Q: What chemical problem does this site pose for a binder? The target is the Hpt domain-containing protein from Fundidesulfovibrio, and the starting binder is a 64-residue minibinder.
Target sequence: MDINRVPQALRPLLPEFVASGRETLARVREAVAAGEWEAARKAAHALKGSCQLFQLRELGEAARLAEEALLRGEGAREELREFEELLEAVASGK
Starting binder: MNEIEEIFYAAMEAFEEYFERAARKIERRGGRATEEEIEDDLEELEDAMHLMFKILFRYLEKEQ

Predicted complex (target, then binder):
């Protein structure tokens, strides 16, 4: 994880970015469990966009792969787990 | 300029850069984009803006 790419002025926002990411990740998982694929895809879109805004490339790639799996009607379990692991690495300053 | 203003302008600059990348992607598609593809691109931009403002508002709430 290359947290050094995050602009210095945005770094104070990282705790709230992480909190928002956790909430959105939960929304994706809830939508998948309910079989609501469009809602799951839209939530994954939001994850990808926020990662790109913060220039967190590895995290954004995990979100992109999750979105692609959801578009195919797949549960994206491994992709979401990887996203979560990378998100927690941001939370711990890695 | 204070710290909160610096953060706000940095967030706006990040969004402007994101918008520029999205615009170049749309231009690269040219006239080959379907209506659904255009709608998806616009939805992505809207979602990114909402998320950035949500993060900013939560940060500001903690600073009070």
């Amino acid at each position: 994880m290359d947290i050094n790419r995050v602009p210095q002025a945005l770094r104070p926002l990282l705790p709230e970015f992480v909190a928002s990411g956790r909430e959105t990740l939960a929304r994706v998982r809830e939508a998948v469990a309910a079989g609501e694929w469009e809602a799951a895809r839209k939530a994954a879109h939001a994850l990808k966009g926020s990662c790109q805004l913060f220039q967190l490339r590895e995290l954004g790639e995990a979100a992109r792969l999750a979105e692609e799996a959801l578009l195919r009607g797949e549960g994206a379990r491994e992709e979401l787990r990887e996203f979560e692991e990378l998100l927690e690495a941001v939370a711990s300053g890695k | 300029m204070n710290e909160i203003e610096e953060i706000f302008y940095a967030a706006m600059e990040a969004f402007e850069e994101y918008f520029e990348r999205a615009a170049r992607k749309i231009e690269r598609r040219g006239g080959r984009a379907t209506e659904e593809e255009i709608e998806d691109d616009l939805e992505e931009l809207e979602d990114a803006m909402h998320l950035m403002f949500k993060i900013l508002f939560r940060y500001l709430e903690k600073e009070q």

A: The site is a helical surface with a greasy centre and a charged rim. The target's Leu10, Leu13, Phe17, Leu53 and Phe54 want to be buried against nonpolar side chains. Around them lie acidic Glu16, Glu23 and Glu38 and basic Arg27, Arg41, Lys42 and His45, so a binder must cover the grease and still match charge at the edges. The starting binder does this with two helices: Ile7, Ala10, Tyr18, Met52, Ile55 and Tyr59 cover mostly nonpolar surface, while Glu43, Arg58 and Lys62 form salt bridges. Nothing here has been tested at the bench: the structures and every effect on binding are model predictions.

Q: The first step makes three swaps: Ala10→Phe in helix 1, and Leu51→His and Tyr59→Leu in helix 2. What happens?

A: The trio scores below the parent, which stays. In the parent, Ala10 touches the target's Ala9 and Leu10, Leu51 lies on Ser50, and Tyr59 covers Pro12 and Leu13. The model finds no placement it trusts for the variant, so its new contacts can't be read. One possible reason is size: Phe is much bulkier than Ala where the helix runs close to the target.

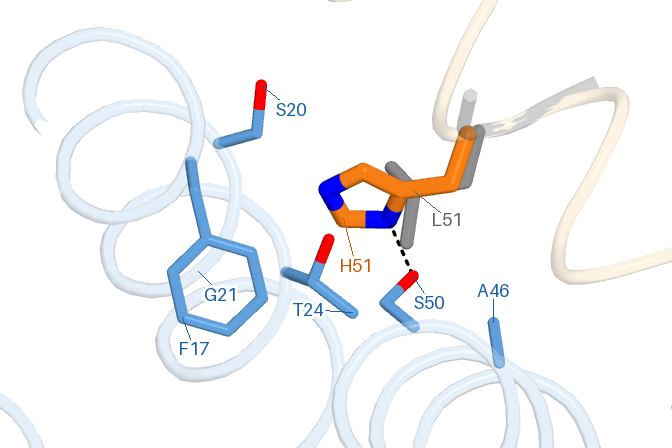
Leu51→His beside the target's Phe17, Ser20, Ala46 and Ser50, with the old side chain in gray, the new one in orange and the target in blue. In every panel, a dashed line is a polar contact in that particular model; the text counts only contacts that most of the models share.

Q: Next come Tyr18→Val in helix 1, and Glu43→Trp and Arg58→Asn in helix 2. Does this step move the score?

A: Hardly: it scores level with the parent, which is kept. Val18 still covers the target's Gln52 and Leu53, as Tyr18 does. Trp43 gives up the salt bridge with Lys42 but spreads over Arg41, Lys42 and His45. Asn58 keeps contact with Glu16 and loses the salt bridge to Glu23. Contact gained by the large Trp may offset the charge pairs lost, though the trio can't show that.

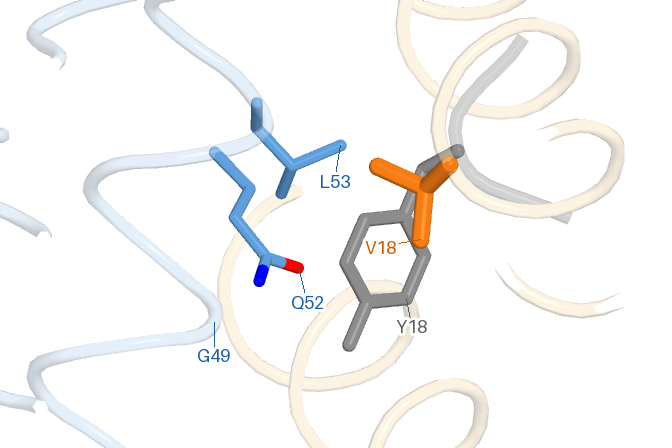
Tyr18→Val near the target's Gly49, Gln52 and Leu53.

Q: What about Glu6→Val and Ala10→Ile in helix 1, with Leu56→Lys in helix 2?

A: This step scores below the parent, so nothing is carried forward. Glu6 and Leu56 make only marginal contact in the parent, with the target's Ala9 and Leu13 respectively, while Ala10 sits directly on Ala9 and Leu10. The variant has no reliable predicted pose. Ala10 is again replaced by something larger, which fits the idea that space is short there, but the other two swaps may share the blame.

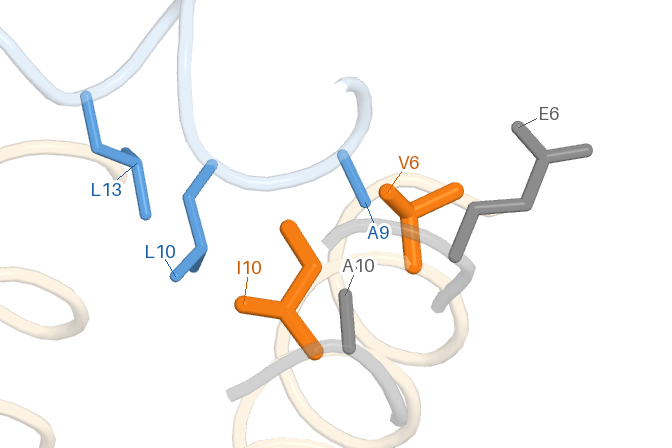
Glu6→Val and Ala10→Ile near the target's Ala9, Leu10 and Leu13.

Q: The next step stays in helix 2: Met52→Leu, Lys54→Leu and Leu56→Met. How does it fare?

A: It scores about the same as the parent, which remains. Met52 covers the target's Leu53 and Phe54; Leu52 keeps only a light touch on Leu53. Lys54 grazes Glu23, and Leu54 has no lasting contact. Position 56 brushes Leu13 either way. Little contact was at stake at 54 and 56, which may be why the score holds.

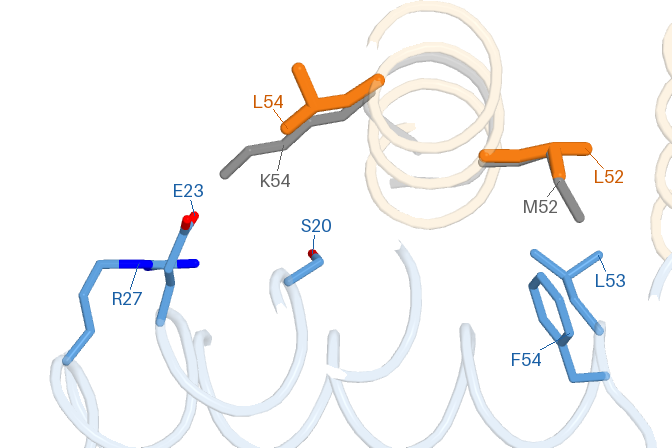
Met52→Leu and Lys54→Leu near the target's Glu23, Arg27, Leu53 and Phe54.

Q: Now Ala11→Tyr in helix 1, with Glu44→Gln and Tyr59→Trp in helix 2?

A: This trio scores far above the parent and replaces it. Ala11 only grazes the target's Leu10, whereas Tyr11 reaches Leu10, Leu13, Leu53 and Phe54. Gln44 stays on His45 and adds contact and a hydrogen bond with Arg41. Trp59 keeps Leu13 and trades Pro12 for Glu16. Elsewhere, Ala14 now meets Leu53 and Leu51 meets Ala46, while Ala10 loses its contacts. The large aromatic ring at 11 plausibly helps by covering the greasy centre, but the three swaps arrive together.

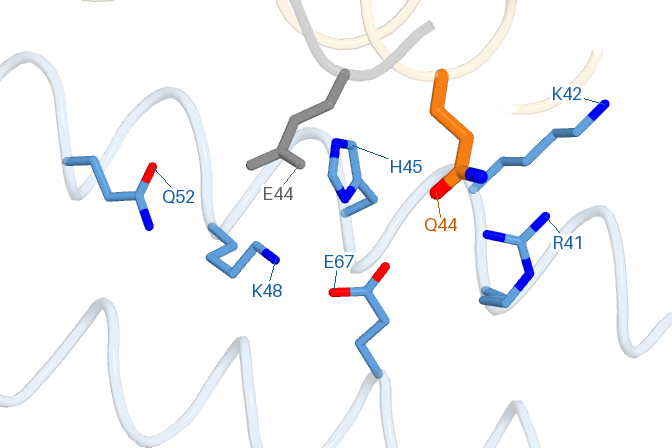
Glu44→Gln near the target's Arg41, Lys42 and His45.

Q: What if Tyr11 goes back to Ala, alongside Asp40→Arg and Glu43→Gln in helix 2?

A: The score falls far below the parent, which stays. Ala11 again merely grazes Leu10, losing Leu13, Leu53 and Phe54. Gln43 has no steady contact, so the salt bridge with the target's Lys42 is gone. Residue 40 touches nothing lasting before or after. Ala10 does regain Ala9 and Leu10, yet that doesn't rescue the score. Losing the big ring is a likely contributor, alongside the lost charge pair.

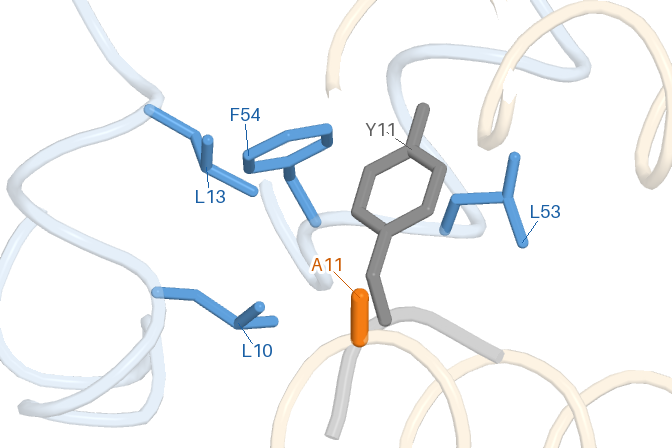
Tyr11→Ala near the target's Leu10, Leu13, Leu53 and Phe54.

Q: The next three swaps are all in helix 2: Glu43→Asp, Asp47→Tyr and Arg58→Lys. What do they do?

A: They score above the parent and are carried forward. Asp43 keeps the salt bridge with the target's Lys42. Asp47 barely reaches Lys42 and Ala46, but Tyr47 lies across Lys42, Ala43 and Ala46. Lys58 loses Arg58's salt bridge with Glu23 and only skims Glu16, while Lys54 picks up a salt bridge with Glu23. The larger side chain at 47 probably helps by covering more surface.

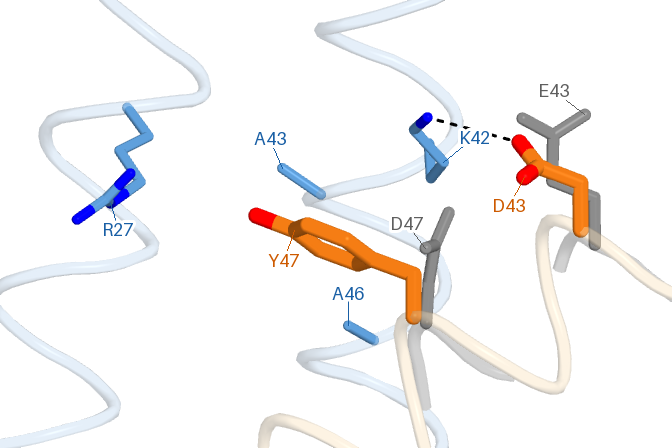
Glu43→Asp and Asp47→Tyr near the target's Arg27, Lys42, Ala43 and Ala46.

Q: And Ala14→His in helix 1, with Leu56→Arg and Lys58→Arg in helix 2?

A: Far below the parent, which is kept. Ala14 rests on the target's Leu53, while Leu56 and Lys58 have only slight contacts, with Leu13 and Glu16. No dependable pose emerges for the variant. His is bulkier and more polar than Ala, a plausible poor match for Leu53, though Arg56 also puts a charge near Leu13.

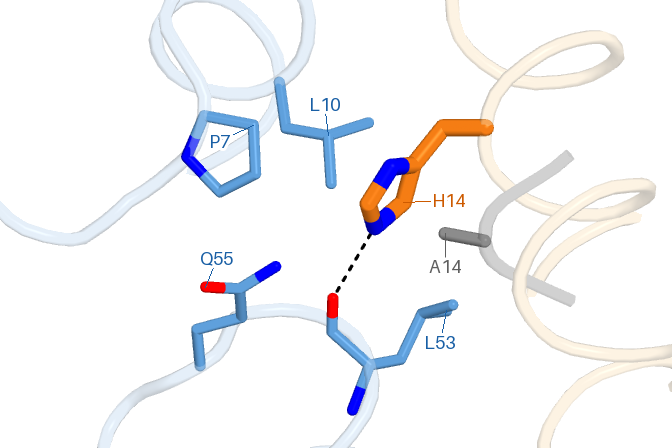
Ala14→His near the target's Pro7, Leu10, Leu53 and Gln55.

Q: Then Tyr18→Asn in helix 1, and Ala48→Gly and Lys62→Phe in helix 2?

A: This step also scores far below the parent, and none of it is kept. Tyr18 covers the target's Gly49, Ala48 meets Ala46, and Lys62 forms a salt bridge with Glu16. The model can't place the variant with confidence. Phe62 has no charge to pair with Glu16, which may be part of the cost; the trio doesn't separate it from the smaller side chains at 18 and 48.

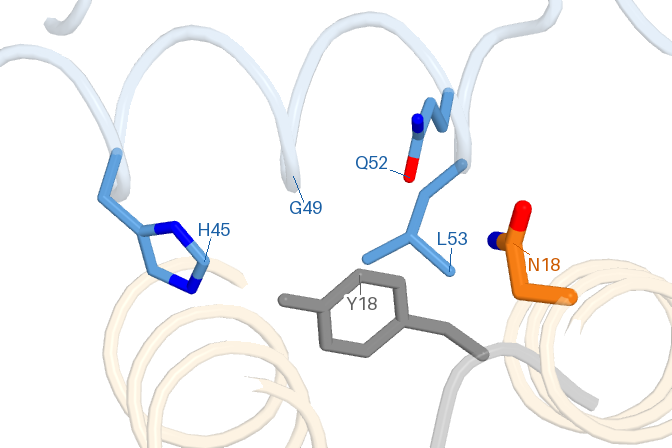
Tyr18→Asn near the target's His45, Gly49, Gln52 and Leu53.

Q: What do Leu51→Glu, Ile55→His and Lys62→Arg do, all in helix 2?

A: They score far below the parent, which stands. Leu51 sits on the target's Ala46, and Ile55 is buried among Glu16, Phe17, Ser20 and Phe54. The variant yields no trustworthy pose. Polar or charged groups at 51 and 55 probably suit this largely nonpolar contact poorly. Arg62 keeps Lys62's positive charge opposite Glu16, so charge gives no reason to suspect it.

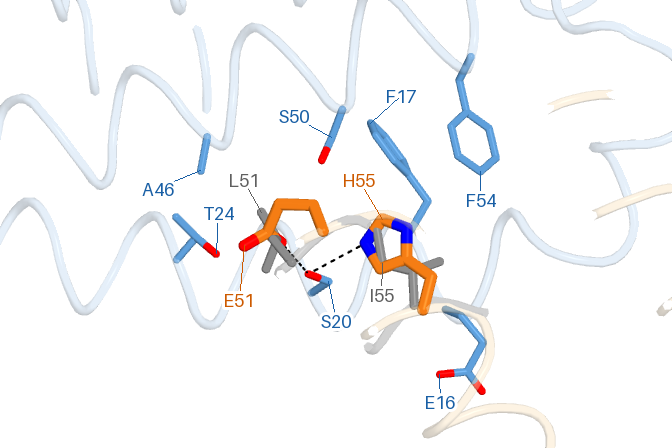
Leu51→Glu and Ile55→His near the target's Glu16, Phe17, Ala46, Ser50 and Phe54.

Q: Next, Tyr11→Gly in helix 1, with Gln44→Asp and Leu45→Val in helix 2?

A: The score drops far below the parent, so the parent stays. Tyr11 holds four nonpolar target residues, Leu10, Leu13, Leu53 and Phe54; Gln44 touches His45; Leu45 has no steady contact. The new pose is too uncertain to read. Gly has no side chain to cover that patch, which is a likely reason, though not an isolated one.

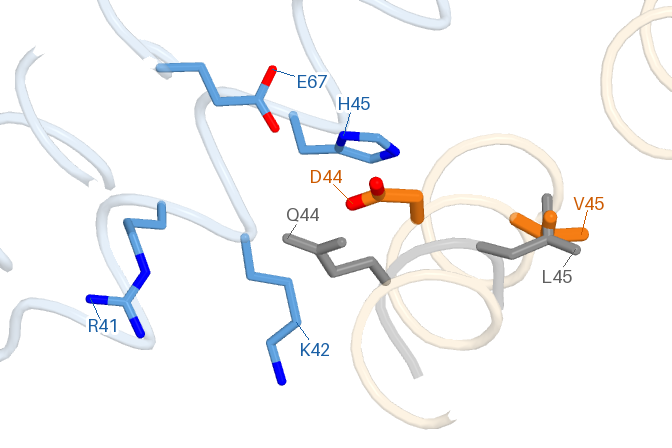
Gln44→Asp and Leu45→Val, laid onto the earlier design's pose, near the target's Arg41, Lys42 and His45.

Q: Suppose the swaps are larger and nonpolar: Ala14→Leu in helix 1, Leu51→Phe and Leu56→Trp in helix 2?

A: Even so, they score far below the parent and are dropped. The contacts themselves look richer. Leu14 touches the target's Pro7, Leu10, Leu53 and Gln55; Phe51 reaches Phe17, Ser20, Gly21 and Ser50 but leaves Ala46; Trp56 covers Leu13. The binder shifts on the target, however, and Tyr11 loses Leu53 while Tyr18 loses Gly49. The added bulk may be what displaces it.

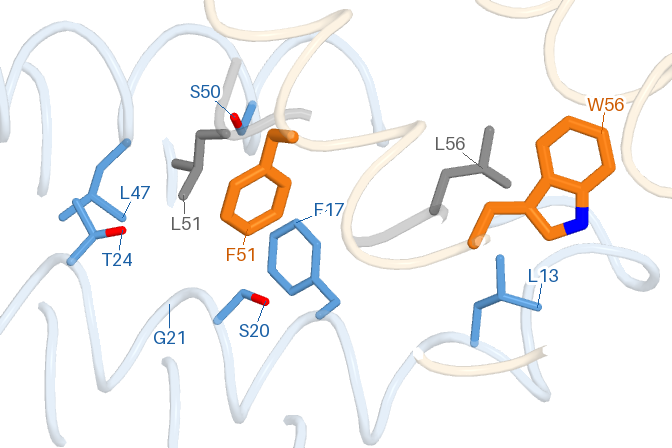
Leu51→Phe and Leu56→Trp near the target's Leu13, Phe17, Ser20, Gly21 and Ser50.

Q: And Phe15→Asp in helix 1, with Asp43→Glu and Lys54→Leu in helix 2?

A: Far below the parent again, with no change carried forward. Phe15 covers the target's Leu53, Asp43 pairs with Lys42, and Lys54 pairs with Glu23 despite sitting near the like-charged Arg27. No confident placement is predicted for the variant. A charged Asp in place of Phe beside Leu53 is a plausible problem, and Leu54 also gives up a charge pair.

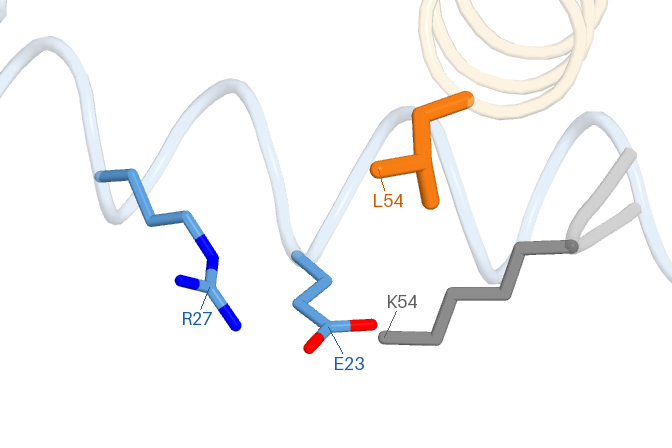
Lys54→Leu, laid onto the earlier design's pose, near the target's Glu23 and Arg27.

Q: What about Met52→Ile, Lys54→Tyr and Leu56→Met, all in helix 2?

A: This step scores far below the parent, which remains. Met52 rests on the target's Gly49 and Leu53, Lys54 forms its salt bridge with Glu23, and Leu56 just touches Leu13. The variant's pose is unreliable. Tyr54 can't replace the positive charge facing Glu23, one possible cause. Leu56→Met was harmless in an earlier trio, so it is a weaker suspect.

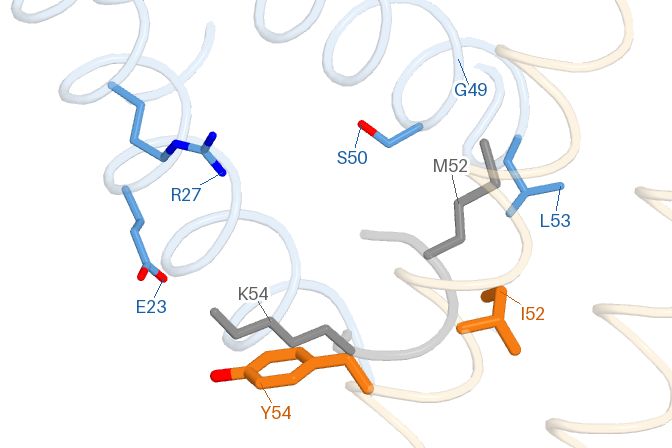
Met52→Ile and Lys54→Tyr near the target's Glu23, Arg27, Gly49 and Leu53.

Q: Next, Asp40→Gln, Gln44→Asp and Lys62→Arg, again in helix 2?

A: They score above the parent and become the new one. Asp40 sits near the target's like-charged Glu38; Gln40 hydrogen-bonds to it instead. Asp44 stays on His45 and gains a salt bridge with Arg41, though it now lies near Glu38 itself. Arg62 keeps the salt bridge with Glu16 and adds a hydrogen bond to the backbone of Pro12. Better charge matching at the rim is the likely theme, with credit shared among the three.

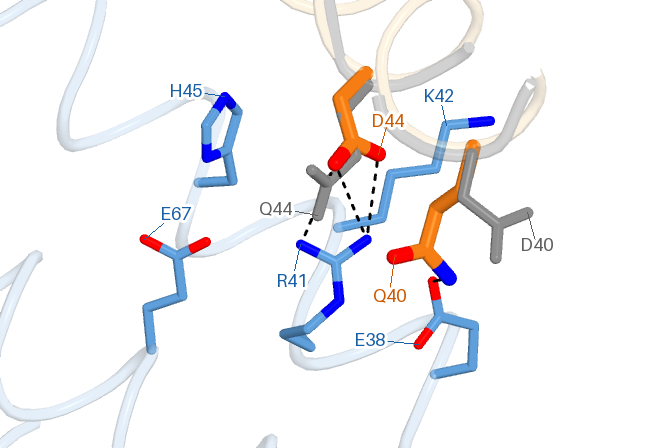
Asp40→Gln and Gln44→Asp near the target's Glu38, Arg41, Lys42 and His45.

Q: Then Tyr11→Gly in helix 1, with Ile55→Leu and Lys58→Leu in helix 2?

A: The result is far below the parent, which is kept. At stake are Tyr11's four nonpolar partners, Ile55's contacts with the target's Glu16, Phe17, Ser20 and Phe54, and Lys58's contact with Glu16. The model settles on no clear pose. Gly11 again removes the whole ring, a likely cause, while Leu58 also loses a positive charge beside Glu16.

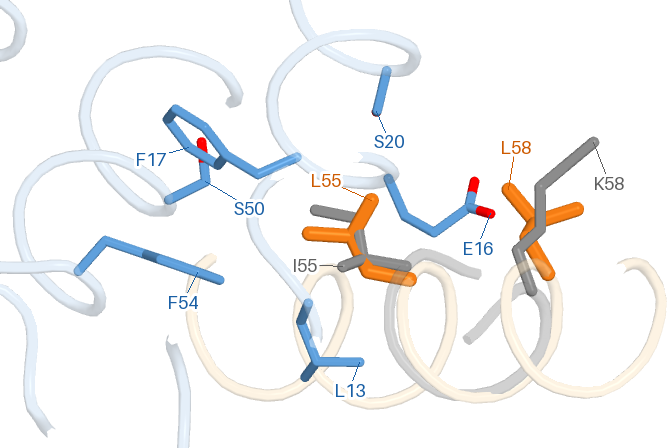
Ile55→Leu and Lys58→Leu near the target's Glu16, Phe17, Ser20 and Phe54.

Q: And Tyr11→Ala in helix 1, with Asp43→Glu and Trp59→Tyr in helix 2?

A: It scores far below the parent, which stays. Tyr11 covers the greasy centre, Asp43 pairs with the target's Lys42, and Trp59 lies on Leu13 and Glu16. The variant's pose can't be trusted. Both aromatic positions lose size, which may explain the fall, but the swaps can't be told apart.

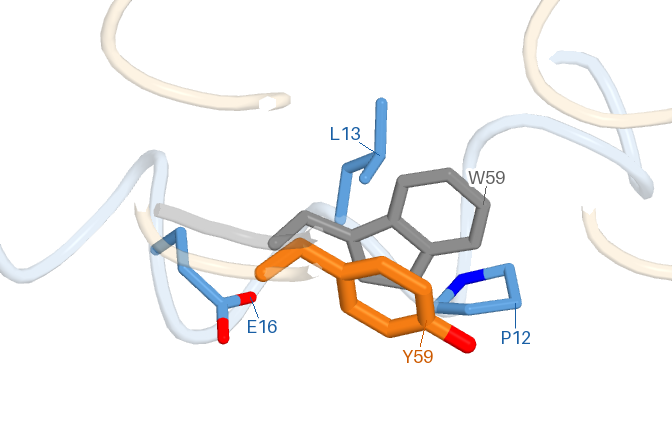
Trp59→Tyr near the target's Pro12, Leu13 and Glu16.

Q: Which design is the overall best, then?

A: It is the parent formed by Asp40→Gln, Gln44→Asp and Lys62→Arg, on top of the two earlier trios that were kept. It scores far above the start, with a confidently predicted interface.
Final binder: MNEIEEIFYAYMEAFEEYFERAARKIERRGGRATEEEIEQDLDDLEYAMHLMFKILFKWLEREQ

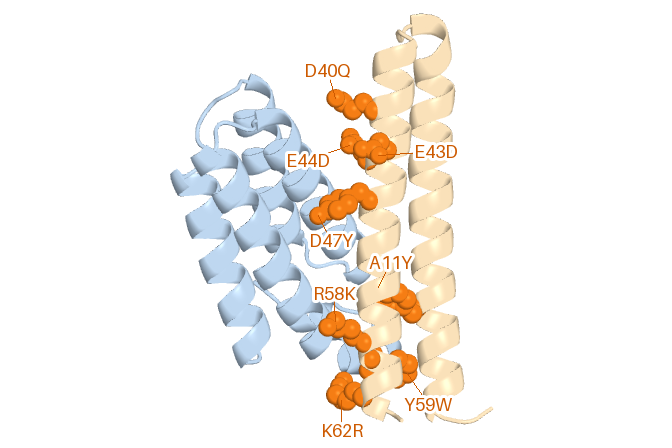
The whole final complex, with the target in pale blue, the binder in pale orange and the side chains that differ from the start as orange spheres.

Q: What does this target want from a binder?

A: The predictions favor a nonpolar core with a charge-matched rim. In helix 1, Tyr11 looks central: all four steps that cut it to Ala or Gly fall far below, though always with other swaps. Ile7 covers Pro12 and Leu13 and is never varied. Ala14 seems best kept small, since His and Leu both appear in failing trios. Ala10 gives a similar hint against Phe and Ile.

In helix 2, Leu51, Ile55 and Trp59 carry nonpolar contact. Avoiding polar groups at 51 and 55 is sensible, but extra grease isn't automatically better, as Phe51 came with a shifted pose. Tyr47 adds cover over Lys42 and Ala46.

At the rim, acids at 43 and 44 suit Lys42 and Arg41, Gln40 suits Glu38, and positive charges at 54 and 62 suit Glu23 and Glu16. Position 58 is less clear: Asn was tolerated early, Lys is in the best design, and Arg and Leu each appear in later failing trios. Because every step combines three swaps, these are leanings to test one at a time, not settled rules.